# Designing a minibinder against a DUF3577 domain

A surface crowded with charges is awkward to bind, because each charged group buried must trade its water for a suitable partner. This site, on a DUF3577 domain-containing protein from a Betaproteobacteria bacterium, mixed arginines, lysines and acidic residues with a few hydrophobic side chains. All structures and binding outcomes here were computed, and none came from an assay.

Target sequence: MSNAANNTSGYFDLHVEGLGYLNRIRRVTPRKGSEFLACTIEALRGATDDVEKSRFDVRISGEVAKAAVLALESAVMVDKKSVLIGFKLGDIFAEHFVLEKGDRKGEVACVIKGRLLQVKWAKVDGSSFEIPLIEKPAKTGTNG

Starting binder, 70 residues: MELTQEEIDRLYAVADEYFAENGGETPMFPTEGMTAEDLAANIFYYLTRNSDVPDTPEAKEEFWRRFREY

Modelled complex:
């Protein structure tokens, strides 16, 4: 059936899902384009009794994911707590660069980049954290 | 010689501020086993290649001053 892909936000469905630690939440001001929110995810991989990690450097995509990351920002950046999330990433790709200074000069470094599409759940220091819902303008004050 | 996670976090904080002020993004360097000097030198190198920060002694001294004082 034609046009099924027209319901996406202009991206193909190259998705990665898993769990990992949320770190390095920051605002990026690119030379071209608008400011965006970004983070690093240390995704758990391998056997559950021999855990390894893969690092992703992703931009936050969409209002729902952005709200979730912002709600966790102080836990990660100020309180320095361990924040584990269930995530969905999209549009992943590898970049490389060469270390140009120091004892490791000449080493090729790789980074996996992409978009954080969804934070499915979160735990802060092992305790469940409620992911905020995206609603119409915030309800402040009392219930009527 | 080797960086603690706290020092790595501080180096990235300085780098992110610099890139925010000058345009561009901080690359995600491999930091395991890297000294603060090596990490900072690589950050400055890529800053000069990917932003308006010039590759001059004065700019390098200013970068290191902000790193040391952060």
């Amino acid at each position: 059936m034609s046009n099924a892909a027209n319901n996406t936000s202009g991206y193909f469905d190259l998705h990665v899902e898993g769990l990992g630690y949320l770190n390095r939440i920051r605002r990026v001001t690119p030379r071209k384009g608008s400011e965006f929110l970004a983070c690093t995810i240390e995704a758990l991989r391998g056997a559950t009794d021999d855990v390894e990690k893969s690092r992703f450097d992703v931009r936050i995509s969409g209002e729902v994911a952005k709200a979730a990351v912002l709600a966790l920002e102080s836990a990660v950046m100020v309180d320095k707590k361990s924040v584990l999330i269930g995530f969905k990433l999209g549009d992943i790709f590898a970049e490389h660069f060469v270390l140009e200074k120091g004892d490791r000069k000449g080493e090729v470094a790789c980074v996996i980049k992409g978009r954080l599409l969804q934070v499915k759940w979160a735990k802060v220091d092992g305790s469940s954290f409620e992911i905020p819902l995206i609603e119409k303008p915030a309800k402040t004050g009392t219930n009527g | 010689m080797e960086l603690t996670q706290e020092e790595i976090d501080r180096l990235y904080a300085v780098a992110d501020e610099y890139f925010a002020e000058n345009g561009g993004e901080t690359p995600m360097f491999p930091t395991e086993g890297m000294t603060a000097e090596d990490l900072a030198a690589n950050i400055f190198y890529y800053l000069t290649r990917n932003s308006d920060v010039p590759d001059t002694p004065e700019a390098k001294e200013e970068f290191w001053r902000r790193f040391r004082e952060y």

The binder's first helix lay against the target's Arg24 and Arg26. The following loop crossed the target's strands, reaching Arg55, Phe97 and Leu99, and the second helix met the target loop around Lys101. Each round applied two binder mutations to the current lead, initially the starting design.

## Round 1

With Glu32→Trp and Asn42→Phe, predicted binding suffered badly, and the lead stood. The binder's Glu32 had hydrogen-bonded through its backbone to the target's Arg104, and its Asn42 to the backbone of target Glu100 and Lys101. The variant could not be placed reliably. Phenylalanine cannot make asparagine's side-chain hydrogen bonds, a plausible cost, although the bulky tryptophan may also have mattered.

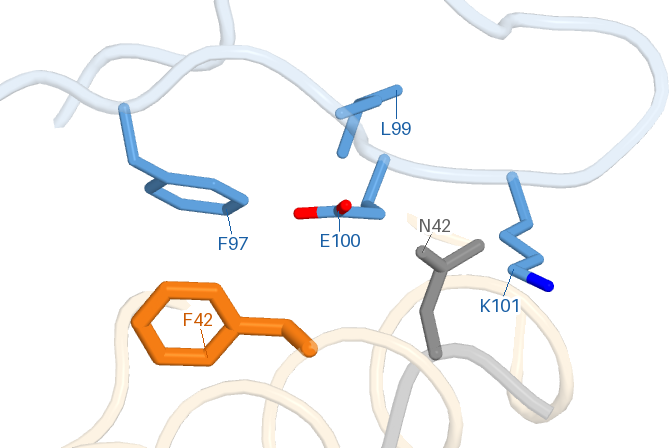
Asn42→Phe near target Phe97, Leu99, Glu100 and Lys101, with the old side chain gray, the new one orange and target residues blue. Only one of the repeated predictions is pictured each time, with dashes for its possible hydrogen bonds; the text follows the consensus of the predictions, so the two can differ.

## Round 2

Introduced together, Asp38→Asn and Asp52→Met were a predicted setback and were dropped. Asp38, in the binder's second helix, had hydrogen-bonded to the backbone of target Asp103 despite their like charges, while the binder's Asp52 had no lasting contact. Removing that repulsion might have been expected to help, but no dependable complex emerged, and the contacts left the loss unexplained.

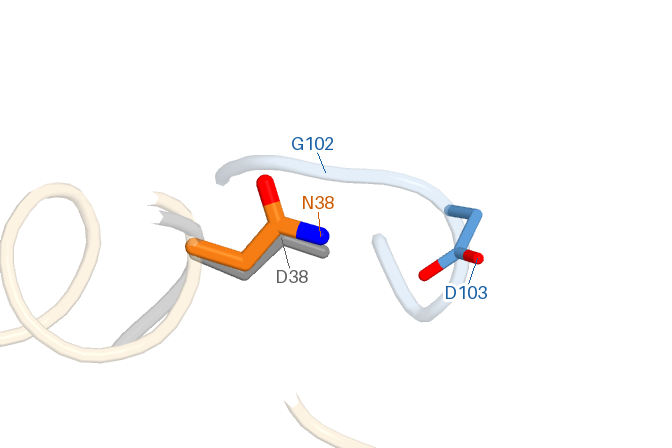
Asp38→Asn beside target Gly102 and Asp103.

## Round 3

The computed effect of Phe29→Tyr and Met34→Glu on affinity was strongly detrimental, so neither was kept. Both binder loop residues had rested on the target's Leu99, with Phe29 also against target Phe97 and Met34 against target Arg104. The variant's position was uncertain. Adding a hydroxyl and a charge beside this hydrophobic patch probably made it costlier to bury.

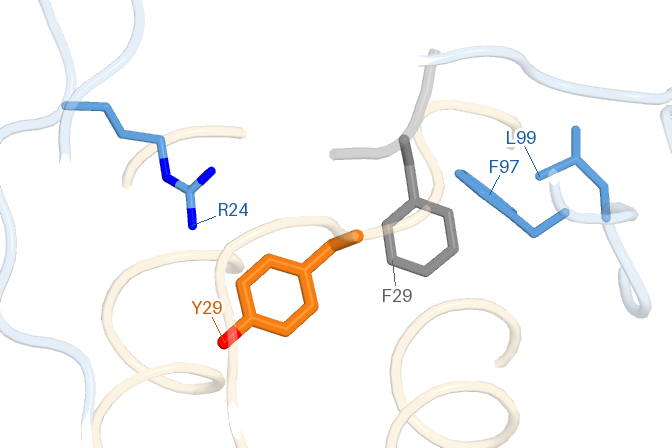
Phe29→Tyr, overlaid on the earlier design's pose, near target Arg24, Phe97 and Leu99.

## Round 4

Carrying Glu25→Met and Met28→Lys, the binder fell in predicted affinity, and the lead was retained. In the binder's loop, Glu25 had formed a salt bridge with target Lys113, and Met28 had lain against target Arg55, Asp57 and Val111. No trustworthy arrangement was found. The pair removed an acid and added a base near several target arginines, suggesting electrostatic repulsion.

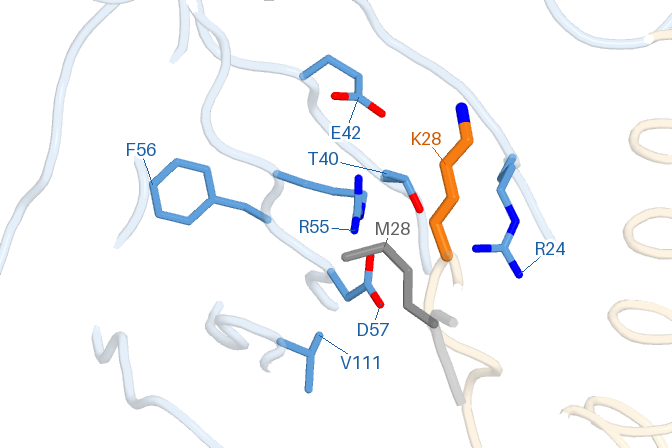
Met28→Lys among target Arg24, Thr40, Arg55, Asp57 and Val111.

## Round 5

Relative to the current lead, Glu25→Arg and Tyr45→Val gave a roughly equivalent predicted binder and were not adopted. The new Arg25 sat near the like charges of target Arg26 and Lys113, but bridged to target Asp57 and touched target Phe36, which may have compensated. The binder's Val45 still met target Glu100 and Lys101, so those contacts did not require an aromatic ring.

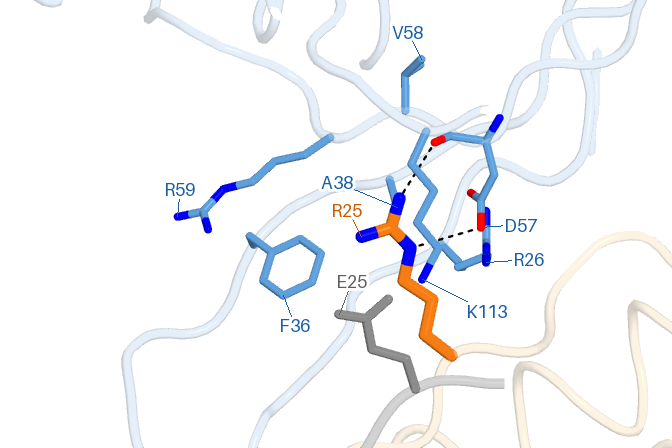
Glu25→Arg near target Arg26, Phe36, Asp57 and Lys113.

## Round 6

Tyr12→Met and Met28→Glu improved modelled target engagement, and the variant became the current lead. The binder's Met12 lay against target Arg24, as the tyrosine had. Glu28 added what methionine had lacked: salt bridges to the target's Arg24 and Arg55 and a hydrogen bond to its Thr40. These probably outweighed the nearby negative charge of target Asp57, though the two mutations were not separated.

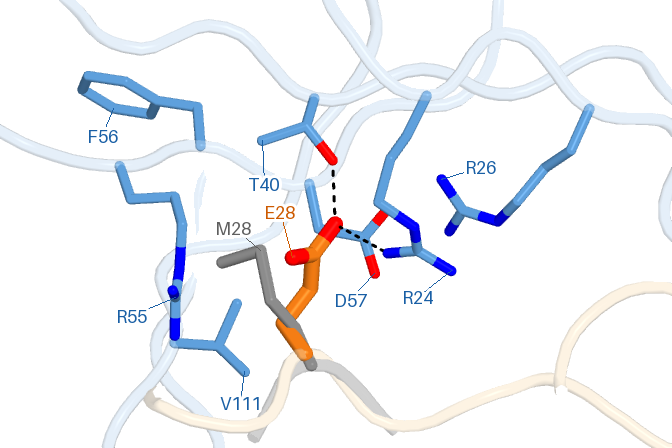
Met28→Glu among target Arg24, Thr40, Arg55 and Asp57.

## Round 7

Under Asp16→Glu and Tyr45→His, predicted binding suffered severely, and both were discarded. Asp16, in the binder's first helix, had bridged to target Arg24 and touched target Arg26, while its Tyr45 had met target Glu100 and Lys101. The modelled complex was unreliable. Glutamate's extra methylene may have misplaced the charge, or histidine may have suited its neighbours less than tyrosine or valine.

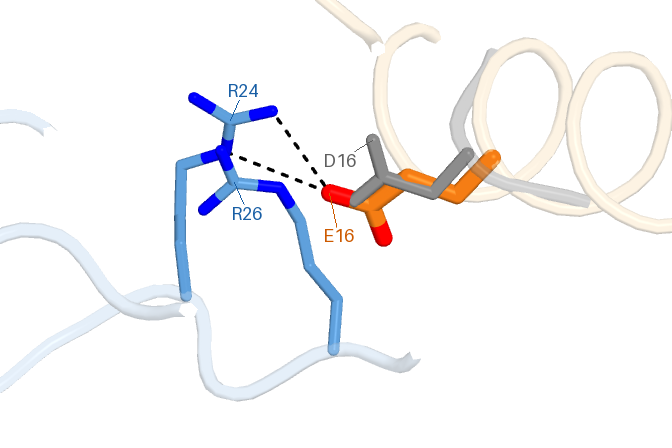
Asp16→Glu beside target Arg24 and Arg26.

## Round 8

Pro27→Ala and Pro30→Gly were a major setback for predicted binding and went no further. Both binder prolines had contacted the target's Phe97, and Pro30 also its Leu99 and Ala109. The variant found no convincing placement. Proline restricts the backbone as well as offering a nonpolar ring, so the smaller replacements probably loosened the loop and left the patch less covered.

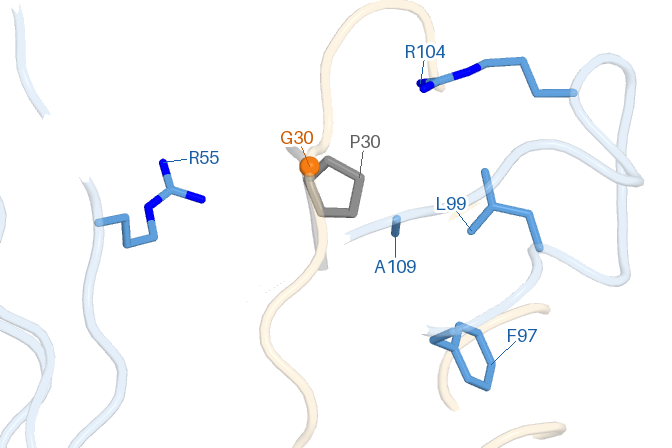
Pro30→Gly near target Phe97, Leu99, Arg104 and Ala109.

## Round 9

The expected effect of Gly24→Ser and Tyr46→Trp on affinity was very unfavorable, leaving the lead unchanged. The binder's Gly24 had only grazed target Val28 and Thr29. Its Tyr46 had touched target Phe97 and Glu100 and hydrogen-bonded to the backbone of target Val98. With no reliable structure, the cause stayed open: tryptophan lacks tyrosine's hydroxyl, and serine disfavors some turns open to glycine.

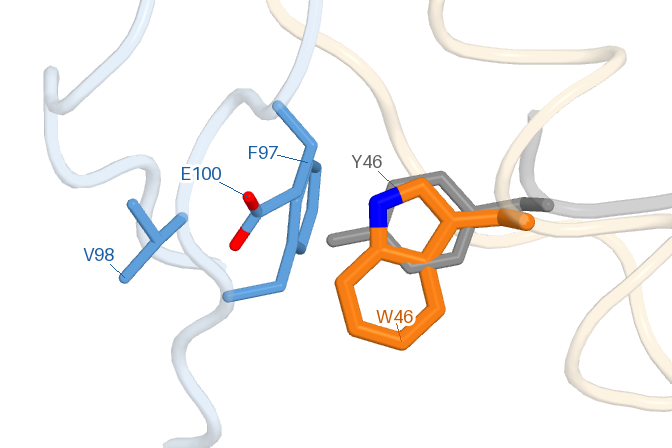
Tyr46→Trp beside target Phe97, Val98 and Glu100.

## Round 10

With Met12→Ile and Asp38→Pro in the binder, predicted affinity fell, and the pair was set aside. Ile12 still reached target Arg24, but Pro38 merely brushed the target's loop and lost the hydrogen bond to its Asp103 backbone. The binder's Met34 also left target Leu99. Together with round 2, this hinted that aspartate suited position 38, although neither replacement was tested alone.

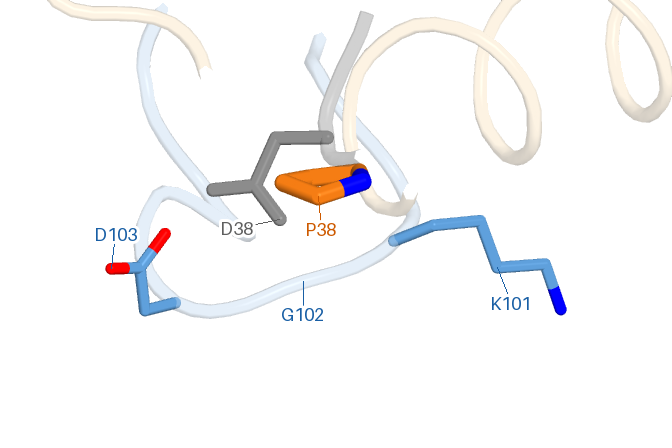
Asp38→Pro beside target Lys101, Gly102 and Asp103.

## Round 11

Against the current lead, Glu28→Arg and Tyr45→Arg made a far poorer predicted binder, which was rejected. Its docking was uncertain. The binder's Glu28 had paired with target Arg24 and Arg55, so reversing its charge probably turned attraction into repulsion, consistent with the lysine in round 4. The arginine at binder position 45 also brought positive charge to a site beside target Lys101.

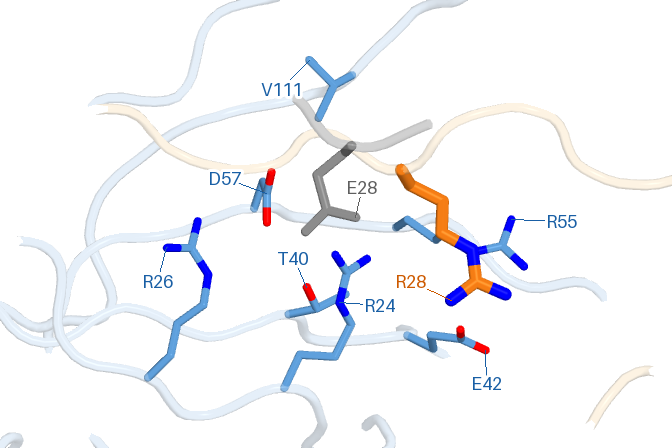
Glu28→Arg among target Arg24, Arg26, Arg55 and Asp57.

## Round 12

Thr26→Arg and Ala41→Phe sharply reduced computed target engagement and were not carried forward. The binder's Thr26 had lightly touched the target's Arg24 and Arg26, and its Ala41 had sat against target Lys101. No credible complex resulted. Another arginine among the target's own could have been repelled, and a phenyl ring may not have fitted alanine's space.

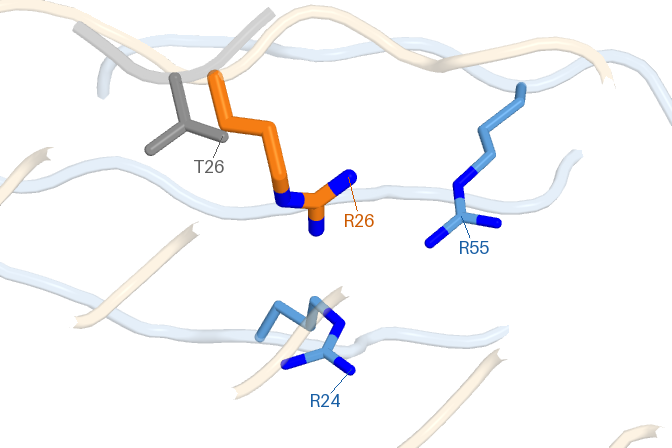
Binder Thr26→Arg near target Arg24 and Arg55.

## Round 13

With Ala20→Pro and Pro27→Asn, modelled binding suffered greatly, and the lead stayed. The binder's Ala20 had only skimmed target Arg27 and Thr29, while its Pro27 had rested on target Phe97. The variant's orientation was unresolved. Proline may have distorted the first helix, having no backbone NH to donate, and polar asparagine was probably a poor partner for the target's ring.

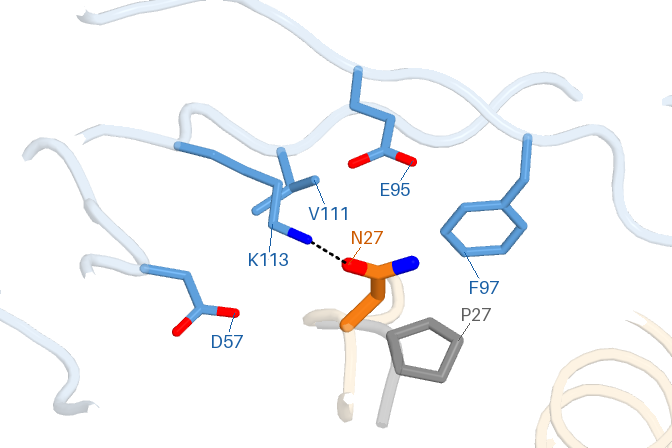
Pro27→Asn near target Asp57, Phe97, Val111 and Lys113.

## Round 14

Introduced together, Glu25→Asp and Phe67→Leu were an improvement for predicted binding and gave a new lead. The shorter Asp25 kept the glutamate's salt bridges to target Arg26 and Lys113. Position 67, in the binder's third helix, had no steady target contact before or after. The binder's Pro30 gained contact and a backbone hydrogen bond with target Arg104, suggesting a small loop adjustment, but neither mutation's own contacts explained the gain.

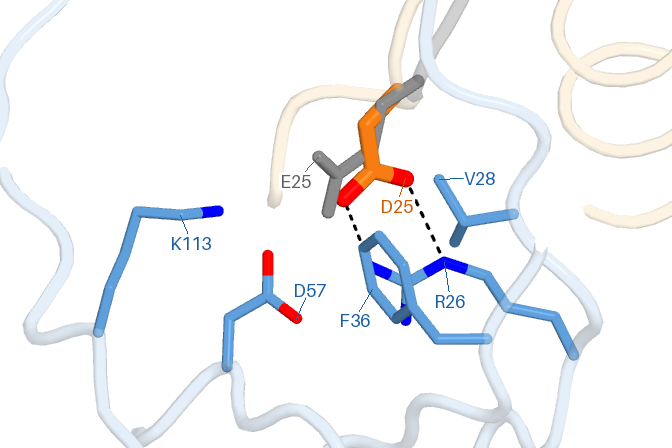
Glu25→Asp near target Arg26, Val28, Asp57 and Lys113.

## Round 15

The predicted effect of Glu28→Ile and Glu32→Leu on affinity was heavily detrimental, and both were dropped. The binder's Ile28 lay against target Arg55, Asp57 and Val111, much like the original methionine, but forfeited the salt bridge to target Arg24 and the hydrogen bond to target Thr40. Leu32 kept its backbone bond to target Arg104, while the binder's Pro30 lost its own. The missing polar contacts at position 28 were a likely contributor.

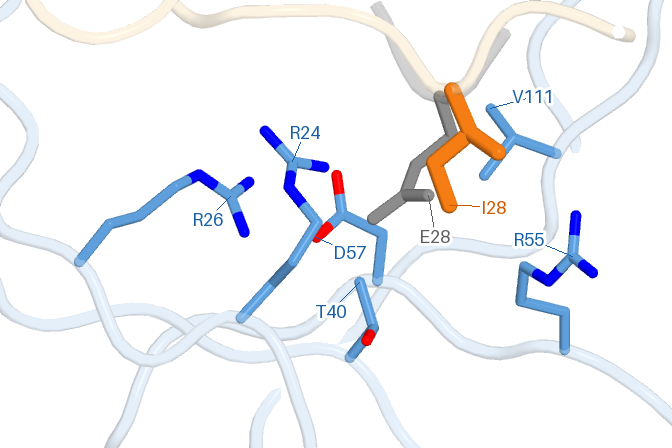
Glu28→Ile among target Arg24, Thr40, Arg55 and Val111.

## Round 16

Given Pro27→Thr and Phe29→Tyr, the binder fell steeply in expected affinity, so the lead held. Both new residues still touched target Phe97, and they added backbone hydrogen bonds to target Arg24 and Arg55, respectively. However, the binder's Pro30 lost target Phe97 and its bond to target Arg104, and its Tyr46 lost the bond to target Val98. The more polar loop seemed to have shifted, at a cost the new bonds did not repay.

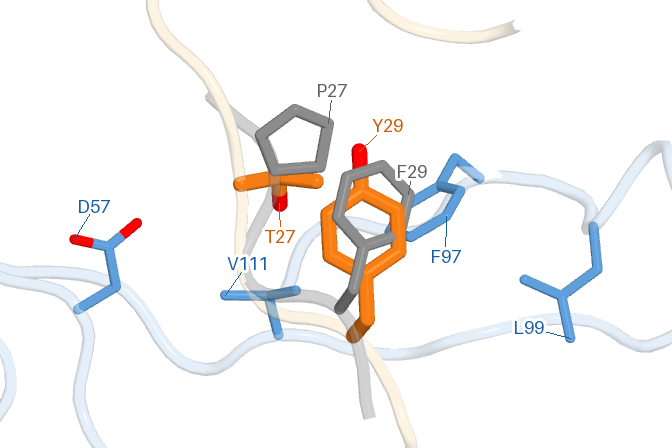
Pro27→Thr and Phe29→Tyr near target Asp57, Phe97, Leu99 and Val111.

## Round 17

Relative to the current lead, Leu3→Val and Met12→Tyr made a better predicted binder, which took its place. Binder position 3 stayed clear of the target. Met12 had by then only grazed target Arg24, whereas the restored tyrosine lay against it. The binder's Asp25, Thr26 and Glu28 all gained contacts with that arginine, and Glu28 moved away from target Asp57. The ring may have helped position the arginine, although a contribution from Val3 could not be excluded.

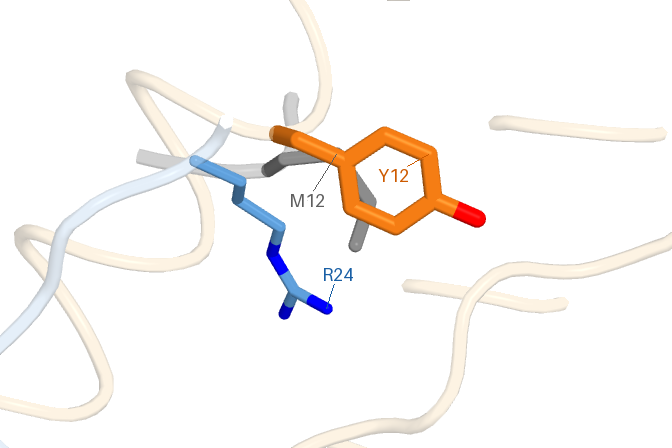
Met12→Tyr beside target Arg24.

## Round 18

Glu28→Pro and Pro30→Ser greatly reduced predicted target engagement and were abandoned. The binder's Pro28 touched target Arg55, Asp57 and Val111 but made none of glutamate's salt bridges or its bond to target Thr40. Ser30 only brushed target Arg104, giving up proline's contacts with target Phe97, Leu99 and Ala109. Charge pairing and hydrophobic cover were lost together, and either could have driven the decline.

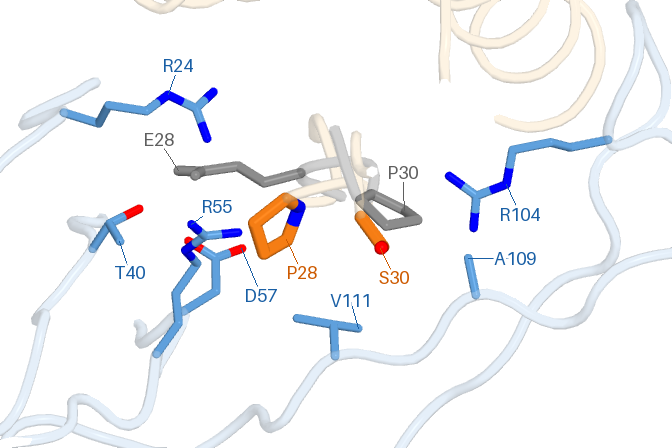
Glu28→Pro and Pro30→Ser near target Arg24, Arg55, Arg104 and Ala109.

## Round 19

With Pro30→Asp and Glu32→Lys, computed binding suffered heavily, and the lead remained. Both new binder residues made backbone hydrogen bonds to target Arg104, but Asp30 formed no salt bridge and lost proline's contacts with target Phe97, Leu99 and Ala109. As with glycine and serine, reduced hydrophobic cover was a likely cause. Lys32 also put a positive charge near the target's arginine.

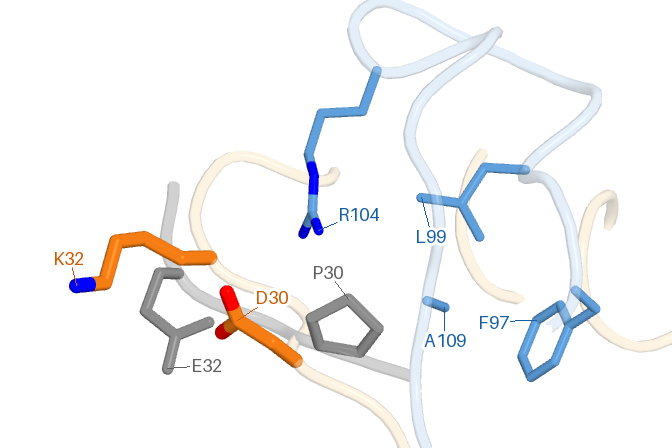
Pro30→Asp and Glu32→Lys near target Phe97, Leu99, Arg104 and Ala109.

## The final design and what the target favored

The best design was the lead from round 17, with a confidently modelled interface and far better predicted binding than the start. It carried Leu3→Val, Glu25→Asp, Met28→Glu and Phe67→Leu, with Tyr12 restored.

Final binder: MEVTQEEIDRLYAVADEYFAENGGDTPEFPTEGMTAEDLAANIFYYLTRNSDVPDTPEAKEEFWRRLREY

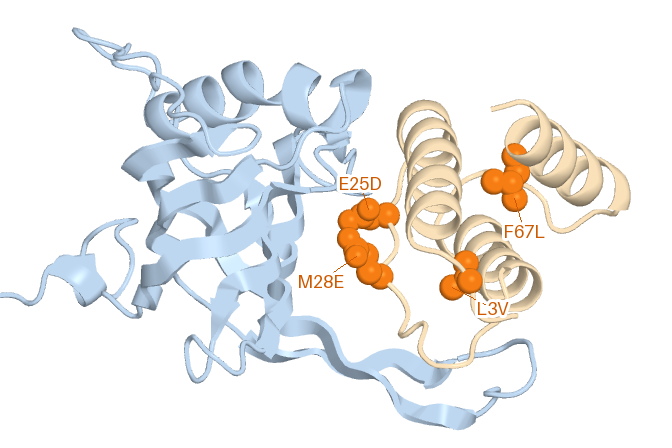
The whole final complex, with the target pale blue, the binder pale orange and side chains that differ from the start as orange spheres.

Because mutations came in pairs, preferences at single positions remained inferences. The predictions favored surrounding the target's Arg24 with the binder's Tyr12 and three acids, Asp16, Asp25 and Glu28. Glu28 also engaged target Arg55 and Thr40, and variants with a base, isoleucine or proline there all lost ground. Position 25 looked more tolerant, since arginine could reach target Asp57.

Over the target's Phe97 and Leu99, the predictions favored a stiff, nonpolar binder loop with Pro27, Phe29 and Pro30. Along the target loop from Glu100 to Asp103, they favored the binder's Asp38 and Asn42 for hydrogen bonds to the backbone, a small Ala41, and tyrosine or possibly valine at position 45. They argued against positive charge between the target's arginines, polar or smaller side chains over its hydrophobic patch, and bulky rings at binder positions 41 and 42.